# Nanobody substitutions against a mercuric transport protein

The target is the periplasmic component of a mercuric transport protein from a Deltaproteobacteria bacterium: MKTAAFAFALCLSAAAFAGQKTETLKVSGWKCDKCPPKTAAKVKEIKGVETASVDRAKGELTVTYDDSKVKRADLENAVATSGFSVAK

The starting binder is a nanobody (VHH): QVQLVESGGGLVQAGGSLRLSCAASGRTESIFLMGWFRQAPGKERDIVAAISWRGGSTYYADSVKGRFTISRDNAKNTVYLQMNSLKPEDTAVYYCNADTGTPGYDPENESWGQGTQVTVSS

The two are predicted to dock like this:
């Protein structure tokens, strides 16, 4: 009984993360102090995005999202509509 | 169209803490991002921290990471900056900033507070 309950909890934890993906996008065009945090805020508005963070020095946007609801193209489009570009 | 009032500045010894508050009023429904900037004598005004009004995404300058925490209370239209482990180089006038509208940069879409002095003595 004790062992079966523990095993079920582990299975549910693994299944809960199956659709989650983390990607780092290289972003160009951040020319102002608020440009990086505004980009992250816009991306975070996409339904299915869990986190969005930026590193201005590296020009990087790191996004964790539900890949059943959000595709990389959706992230790239949000960056483009913010006035910036995703590097290839 | 957004008015910002800072409070919580003052004089503190190195290693101490202060908590800044910025209350927003007016057309607060249009706020997209709020943040804190600081300007020391003879220096440019630099970003310290920012927080998205929706979703709570945060940003910190490298010089304050791990020491400062930005947070918000949307019910009160207020943003806080908790400043711990203060150093003499943190001495500056701290300005609250609110940015509205689209994510692109447009200086006409931002509002500034009058500033609050933070002085850290060694």
């Amino acid at each position: 009984m004790k062992t079966a309950a523990f095993a079920f909890a582990l299975c549910l934890s693994a299944a809960a993360f199956a659709g989650q993906k983390t990607e780092t996008l290289k972003v160009s065009g951040w020319k102002c102090d608020k440009c990086p945090p505004k980009t992250a805020a816009k991306v975070k508005e996409i339904k299915g995005v869990e986190t969005a963070s930026v590193d201005r020095a590296k020009g990087e946007l790191t996004v964790t999202y539900d890949d059943s609801k959000v595709k990389r193209a959706d992230l790239e489009n949000a960056v483009a509509t913010s006035g910036f570009s995703v590097a290839k | 169209q957004v008015q910002l009032v800072e409070s919580g500045g003052g004089l503190v010894q190195a290693g101490g803490s202060l908590r800044l508050s910025c209350a927003a009023s007016g057309r607060t429904e249009s706020i997209f991002l709020m943040g804190w900037f600081r300007q020391a004598p003879g220096k440019e005004r630099d970003i310290v921290a920012a927080i998205s009004w929706r979703g709570g995404s945060t940003y910190y300058a490298d010089s304050v990471k791990g020491r400062f925490t930005i947070s918000r209370d949307n019910a009160k239209n207020t943003v806080y900056l908790q400043m711990n482990s203060l150093k003499p180089e943190d001495t500056a006038v701290y300005y609250c900033n609110a940015d509205t509208g689209t994510p692109g940069y447009d200086p006409e879409n931002e509002s500034w507070g009058q500033g609050t002095q933070v002085t850290v003595s060694s």

Residues are numbered sequentially along each chain, without an antibody numbering scheme. The site is a mostly helical face of the target, where Lys34, Lys38 and Lys42 lie alongside the nonpolar Pro37 and Ala41. The nanobody meets it with all three CDR loops and part of its framework.

All structures and outcomes here are computed predictions about the interface, not measurements. Each mutant is built from the current lead, initially the starting binder, and compared with it.

## Asp99 to Glu

Asp99, in CDR3, forms salt bridges with target Lys34 and Lys38. Changing it to Glu is predicted to be harmful, and the mutant has no reliable placement on the target. Since the charge is unchanged, the extra methylene probably puts the carboxylate in the wrong place.

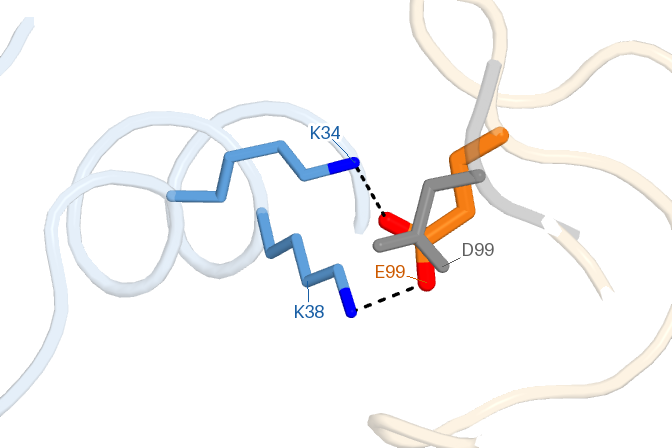
Asp99 to Glu beside target Lys34 and Lys38, with the old side chain gray, the new one orange and target residues blue. Here and below, any dashes link polar atoms that lie close in one sampled model; the description keeps to bonds found in a majority of the models.

## Thr102 to Asp

Thr102, also in CDR3, only grazes target Lys38. With Asp here, the modelled interaction gets stronger, and this mutant becomes the current lead. Asp102 forms a salt bridge with target Lys42, while binder Asp99 gains packing against target Lys34. The new charge pair apparently outweighs any repulsion from nearby target Glu45.

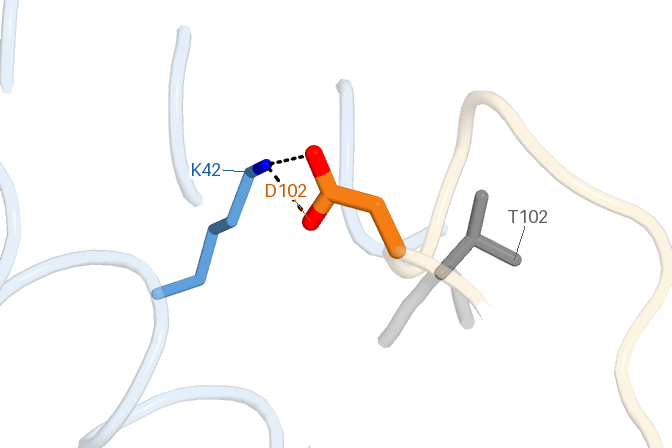
Thr102 to Asp, with target Lys42.

## Trp53 to Arg

Trp53, in CDR2, has no steady contact with the target. Substituting Arg is predicted to be harmless but no real help, so the lead stands. Arg53 makes no steady contact either. Binder Gly55 gains a backbone hydrogen bond to target Lys44, and Ser57 packs against target Ala41 and Lys44, but Asp99 loses its packing on target Lys34. These shifts may cancel.

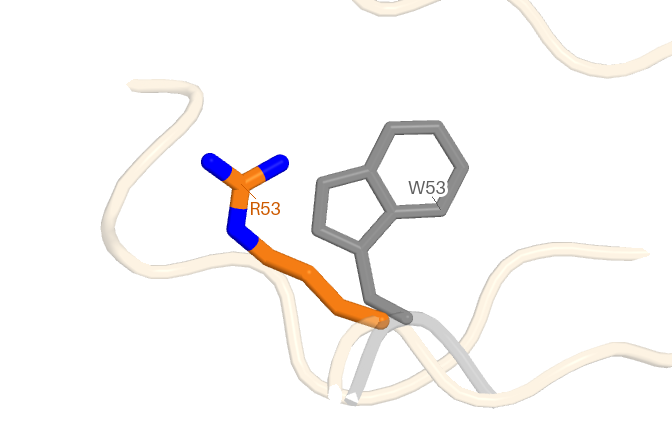
Trp53 to Arg, with no target residue close enough to draw.

## Leu33 to Tyr

Leu33, in CDR1, rests against target Lys34 and Pro37. The Tyr mutant falls far behind in the prediction, with its binding geometry left uncertain. A large, rigid ring probably cannot fit where leucine does.

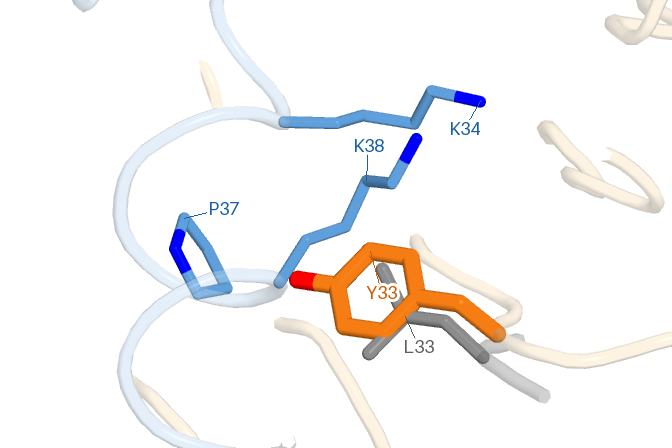
Leu33 to Tyr, with target Lys34, Pro37 and Lys38.

## Phe32 to His, Asp99 to Gln and Pro103 to Asp

Phe32, in CDR1, lies across target Lys38, Ala41 and Lys42. Asp99 pairs with target Lys34 and Lys38, and Pro103, in CDR3, brushes target Lys42 and Ser82. Changed to His, Gln and Asp respectively, they give a mutant that badly underperforms in silico and has no dependable pose. Losing hydrophobic surface at 32 or charge at 99 could each be costly, but the three effects cannot be separated.

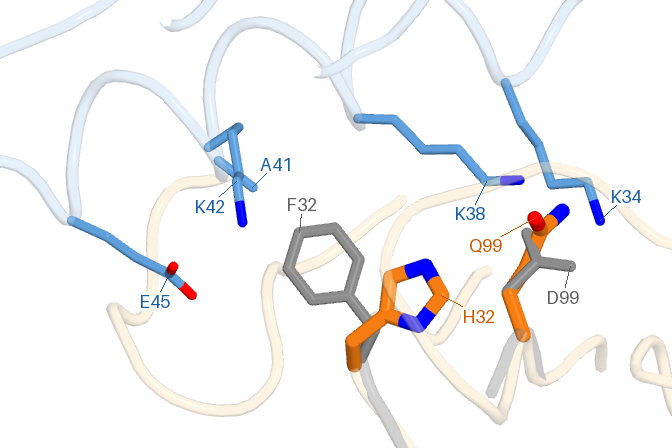
Asp99 to Gln and Phe32 to His, laid onto the lead's pose, with target Lys34, Lys38, Ala41, Lys42 and Glu45.

## Asp99 to Tyr

Here Asp99, the partner of target Lys34 and Lys38, changes to Tyr alone. The modelled interaction gets much weaker, and no trustworthy arrangement of the complex emerges. Tyrosine adds bulk and removes the charge. Taken with the Glu mutant, this suggests that the position needs a side chain both short and acidic.

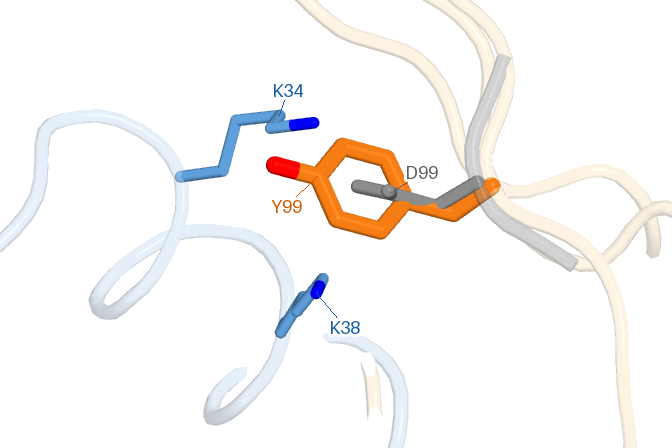
Asp99 to Tyr, laid onto the lead's pose, with target Lys34 and Lys38.

## Arg54 to Asn

Arg54, in CDR2, makes only glancing contact with target Glu45. The Asn mutant comes out behind in the prediction. Asn54 has no steady target contact, and the shorter, neutral side chain presumably gives up an attraction to the glutamate, which can act even without close packing.

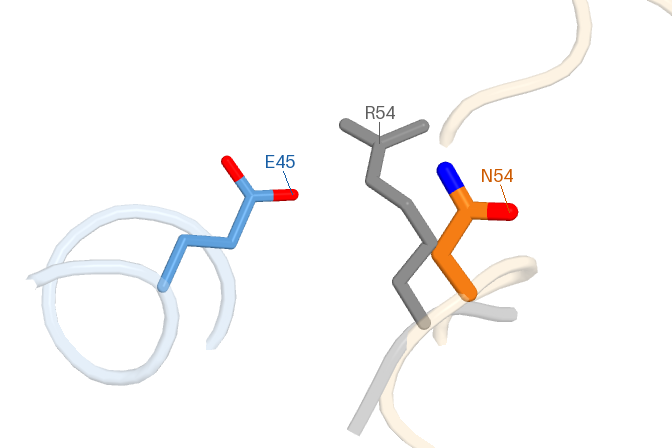
Arg54 to Asn, with target Glu45.

## Pro103 to Thr

Pro103 sits lightly against target Lys42 and Ser82. Substituting Thr is predicted to be helpful, and the change is carried forward. Thr103 packs on target Ser82. Binder Gly101 gains a backbone hydrogen bond to target Lys38, Asp102 packs against target Lys42, and Ser57 against target Ala41. Removing proline's ring may let CDR3 settle closer to the surface.

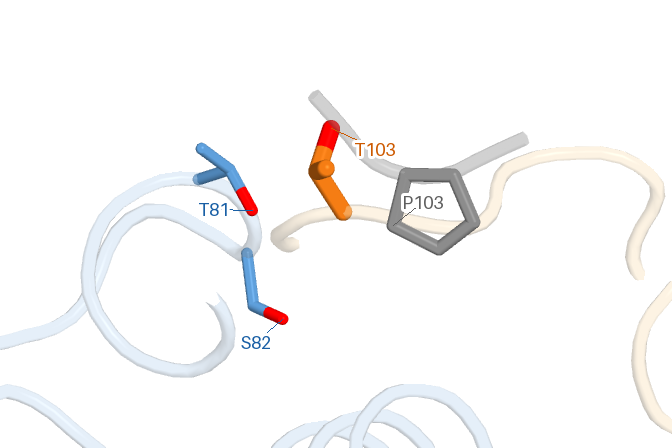
Pro103 to Thr, with target Thr81 and Ser82.

## Leu33 to Thr, Gly55 to Phe and Tyr59 to Leu

Leu33 contacts target Lys34 and Pro37. In CDR2, Gly55 just reaches target Lys44, and Tyr59 covers target Pro37 and Val54. The mutant with Thr33, Phe55 and Leu59 is predicted to bind far less well, and its position on the target is unresolved. Shrinking the side chains around target Pro37 may loosen the fit, or Phe55 may crowd the loop.

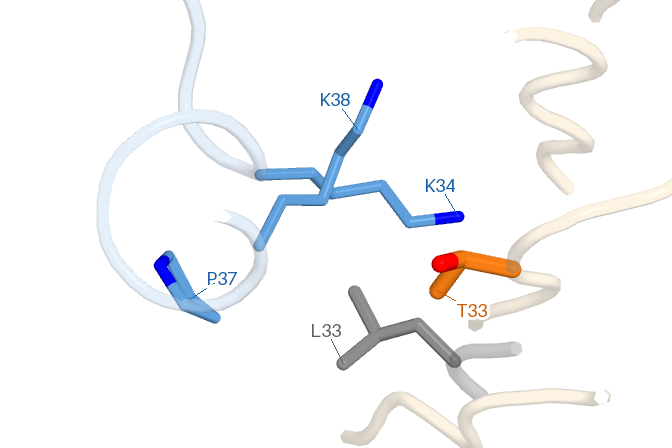
Leu33 to Thr, with target Lys34, Pro37 and Lys38.

## Ala50 to Glu and Tyr105 to Leu

Ala50, in CDR2, sits against target Pro37, and Tyr105, in CDR3, against target Cys32. Replacing them with Glu and Leu is predicted to be very harmful. Glu50 packs on target Lys34 and Pro37 without forming a salt bridge, Leu105 still reaches target Cys32, and binder Ser57 loses contact with target Ala41. An unpaired charge beside the proline is a plausible cost, although the loss of the tyrosine ring may also matter.

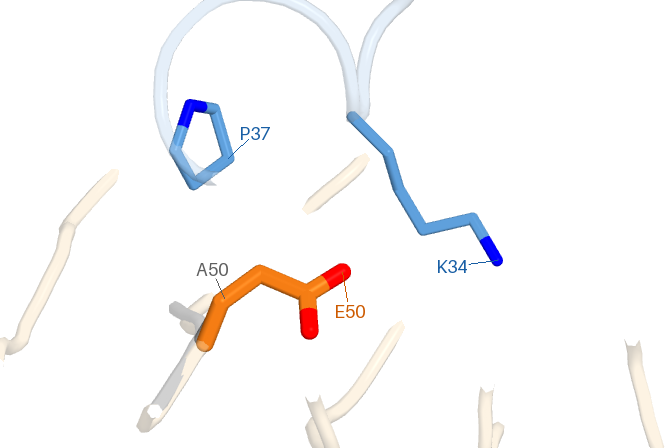
Ala50 to Glu, with target Lys34 and Pro37.

## Ser52 to Leu and Asn97 to Tyr

Ser52, in CDR2, skims target Ala41, while Asn97, in CDR3, hydrogen-bonds to target Lys34. With Leu52 and Tyr97, the modelled interaction weakens sharply and the docking becomes unreliable. Both substitutions put bulk where small polar residues face the helix, so crowding at either is a reasonable guess.

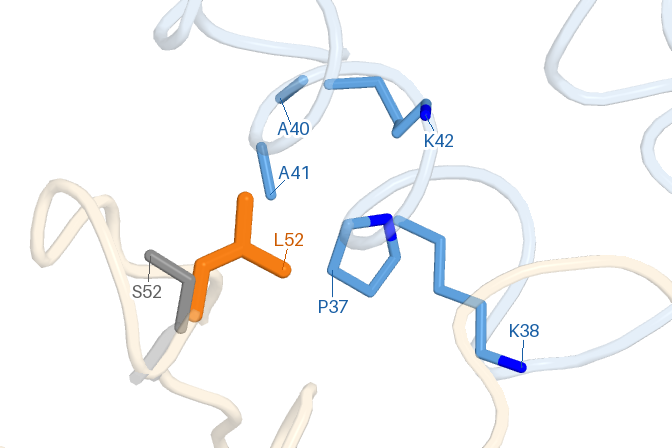
Ser52 to Leu, laid onto the lead's pose, with target Pro37, Lys38, Ala40, Ala41 and Lys42.

## Trp53 to Arg and Glu110 to Asp

Trp53 still lacks a steady target contact, and Glu110, in CDR3, forms a salt bridge with target Lys34. The mutant with Arg53 and Asp110 outperforms the current lead in silico and replaces it. Asp110 keeps the salt bridge, and Arg53 remains unengaged. The backbone of binder Gly55 again hydrogen-bonds to target Lys44, and Thr103 now does so to the backbone of target Thr81. Arg53 alone was neutral in an earlier lead, which hints that the shorter acid contributes, but Asp110 is not tested alone.

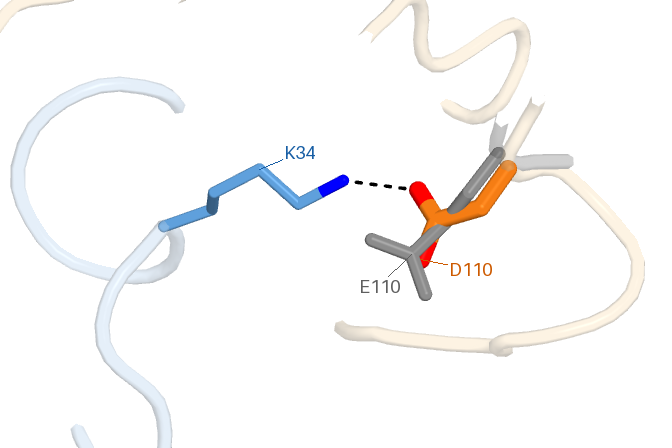
Glu110 to Asp, with target Lys34.

## Ser57 to Glu and Tyr59 to Glu

In CDR2, Ser57 touches target Ala41 and Lys44, and Tyr59 lies over target Pro37 and Val54. With Glu at both positions, the mutant underperforms in silico. Glu57 gains a salt bridge with target Lys44 but leaves Ala41, and binder Gly55 loses its hydrogen bond to that lysine. Glu59 keeps the tyrosine's neighbors, placing a charge on nonpolar surface. The new salt bridge apparently cannot pay for these changes.

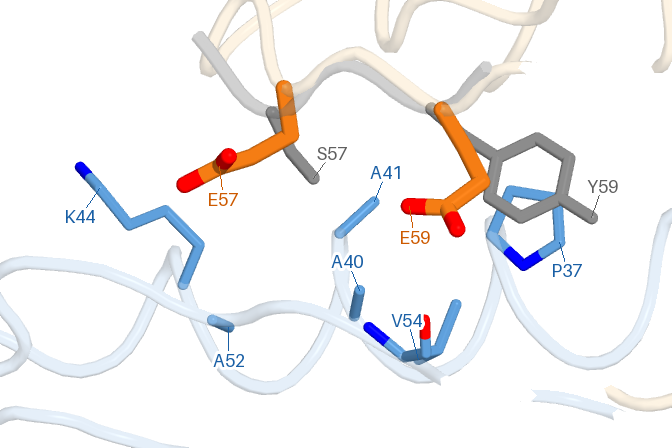
Tyr59 to Glu and Ser57 to Glu, with target Pro37, Ala40, Ala41, Lys44, Ala52 and Val54.

## Phe32 to Pro, Tyr59 to Lys and Tyr105 to Arg

Phe32 packs against target Lys38, Ala41 and Lys42, Tyr59 against target Pro37 and Val54, and Tyr105 against target Cys32 and Lys34. Changing them to Pro, Lys and Arg leaves the mutant far behind in the prediction, without a credible pose. It loses aromatic packing and brings positive charge toward a lysine-rich face, and either could explain the result.

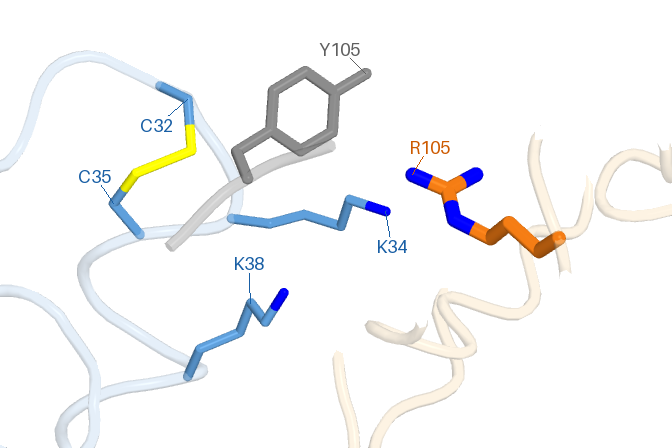
Tyr105 to Arg, laid onto the lead's pose, with target Cys32, Lys34, Cys35 and Lys38.

## Phe32 to Asp, Asp102 to Trp and Tyr105 to Leu

Phe32 spans target Lys38, Ala41 and Lys42, Asp102 pairs with target Lys42, and Tyr105 contacts target Cys32 and Lys34. The combination of Asp32, Trp102 and Leu105 is predicted to be severely harmful, and the binder's placement is uncertain. An acid at 32 apparently does not make up for the lost rings and the lost charge at 102, though no single substitution can be blamed.

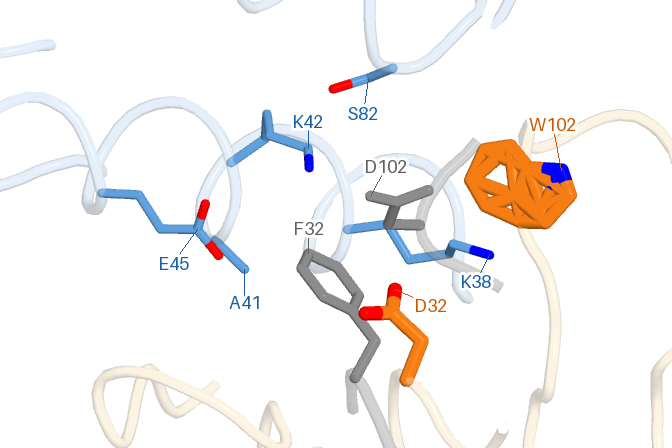
Phe32 to Asp and Asp102 to Trp, with target Lys38, Ala41, Lys42, Glu45 and Ser82.

## Thr100 to Arg, Gly101 to Ser and Thr103 to Tyr

In CDR3, Thr100 has no steady target contact, and the backbone of Gly101 hydrogen-bonds to target Lys38. Thr103 packs on target Ser82 and hydrogen-bonds to the backbone of target Thr81. With Arg100, Ser101 and Tyr103, the mutant comes out ahead in the prediction and becomes the current lead.

Arg100 makes no steady contact, and Ser101 keeps the backbone bond. Tyr103 gives up threonine's hydrogen bond but spreads over target Thr81, Ser82 and Gly83, while binder Ile47 gains a backbone hydrogen bond to target Asp33. The broader packing is a plausible source of the gain, but its share is not isolated.

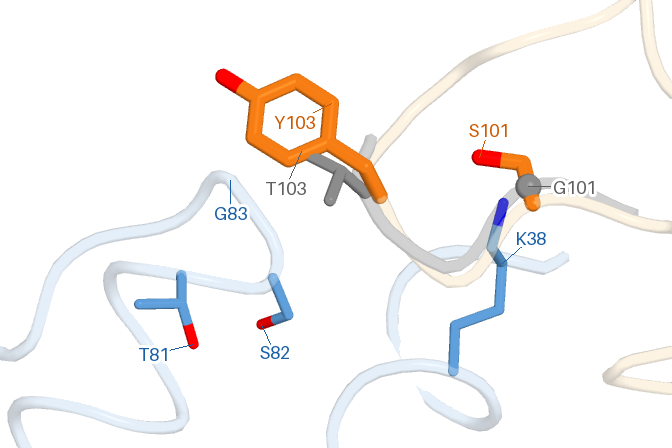
Thr103 to Tyr and Gly101 to Ser, with target Lys38, Thr81, Ser82 and Gly83.

## The resulting design

This last lead is the best design overall: QVQLVESGGGLVQAGGSLRLSCAASGRTESIFLMGWFRQAPGKERDIVAAISRRGGSTYYADSVKGRFTISRDNAKNTVYLQMNSLKPEDTAVYYCNADRSDYGYDPENDSWGQGTQVTVSS

It carries Arg53, Arg100, Ser101, Asp102, Tyr103 and Asp110. Its modelled interaction is far stronger than that of the starting binder, and its interface is predicted with confidence.

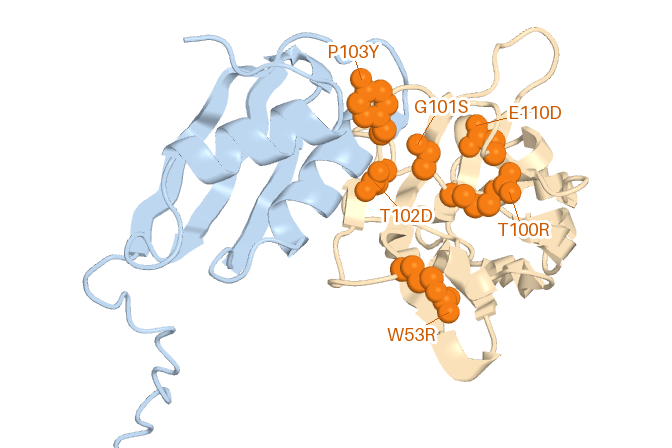
The whole complex, with the target pale blue, the binder pale orange and side chains that differ from the start as orange spheres.

## What this target wants

The predictions favor short acids placed precisely against the target's lysines: binder Asp99 against Lys34 and Lys38, Asp102 against Lys42, and Asp110 against Lys34, which also receives a hydrogen bond from binder Asn97. Toward the edge of the site, they favor a basic residue, binder Arg54, which ends up in a salt bridge with target Glu45.

They also favor keeping the nonpolar packing, with binder Phe32 over target Ala41 and its neighboring lysines, and binder Leu33, Ala50 and Tyr59 around target Pro37. Binder Tyr105 covers target Cys32, and position 103 accepts Thr or Tyr against the target surface around Ser82. Of the nonpolar positions to keep, only Leu33 is tested alone, so the case for the others is less certain.

The predictions argue against a longer or neutral side chain at binder position 99 and a bulky ring at 33. More tentatively, they disfavor added bulk at 52 and 97, and charges at 32, 50, 59 and 105. Even on this lysine-rich face, an added acid seems to pay only where it finds a partner without disturbing the packing.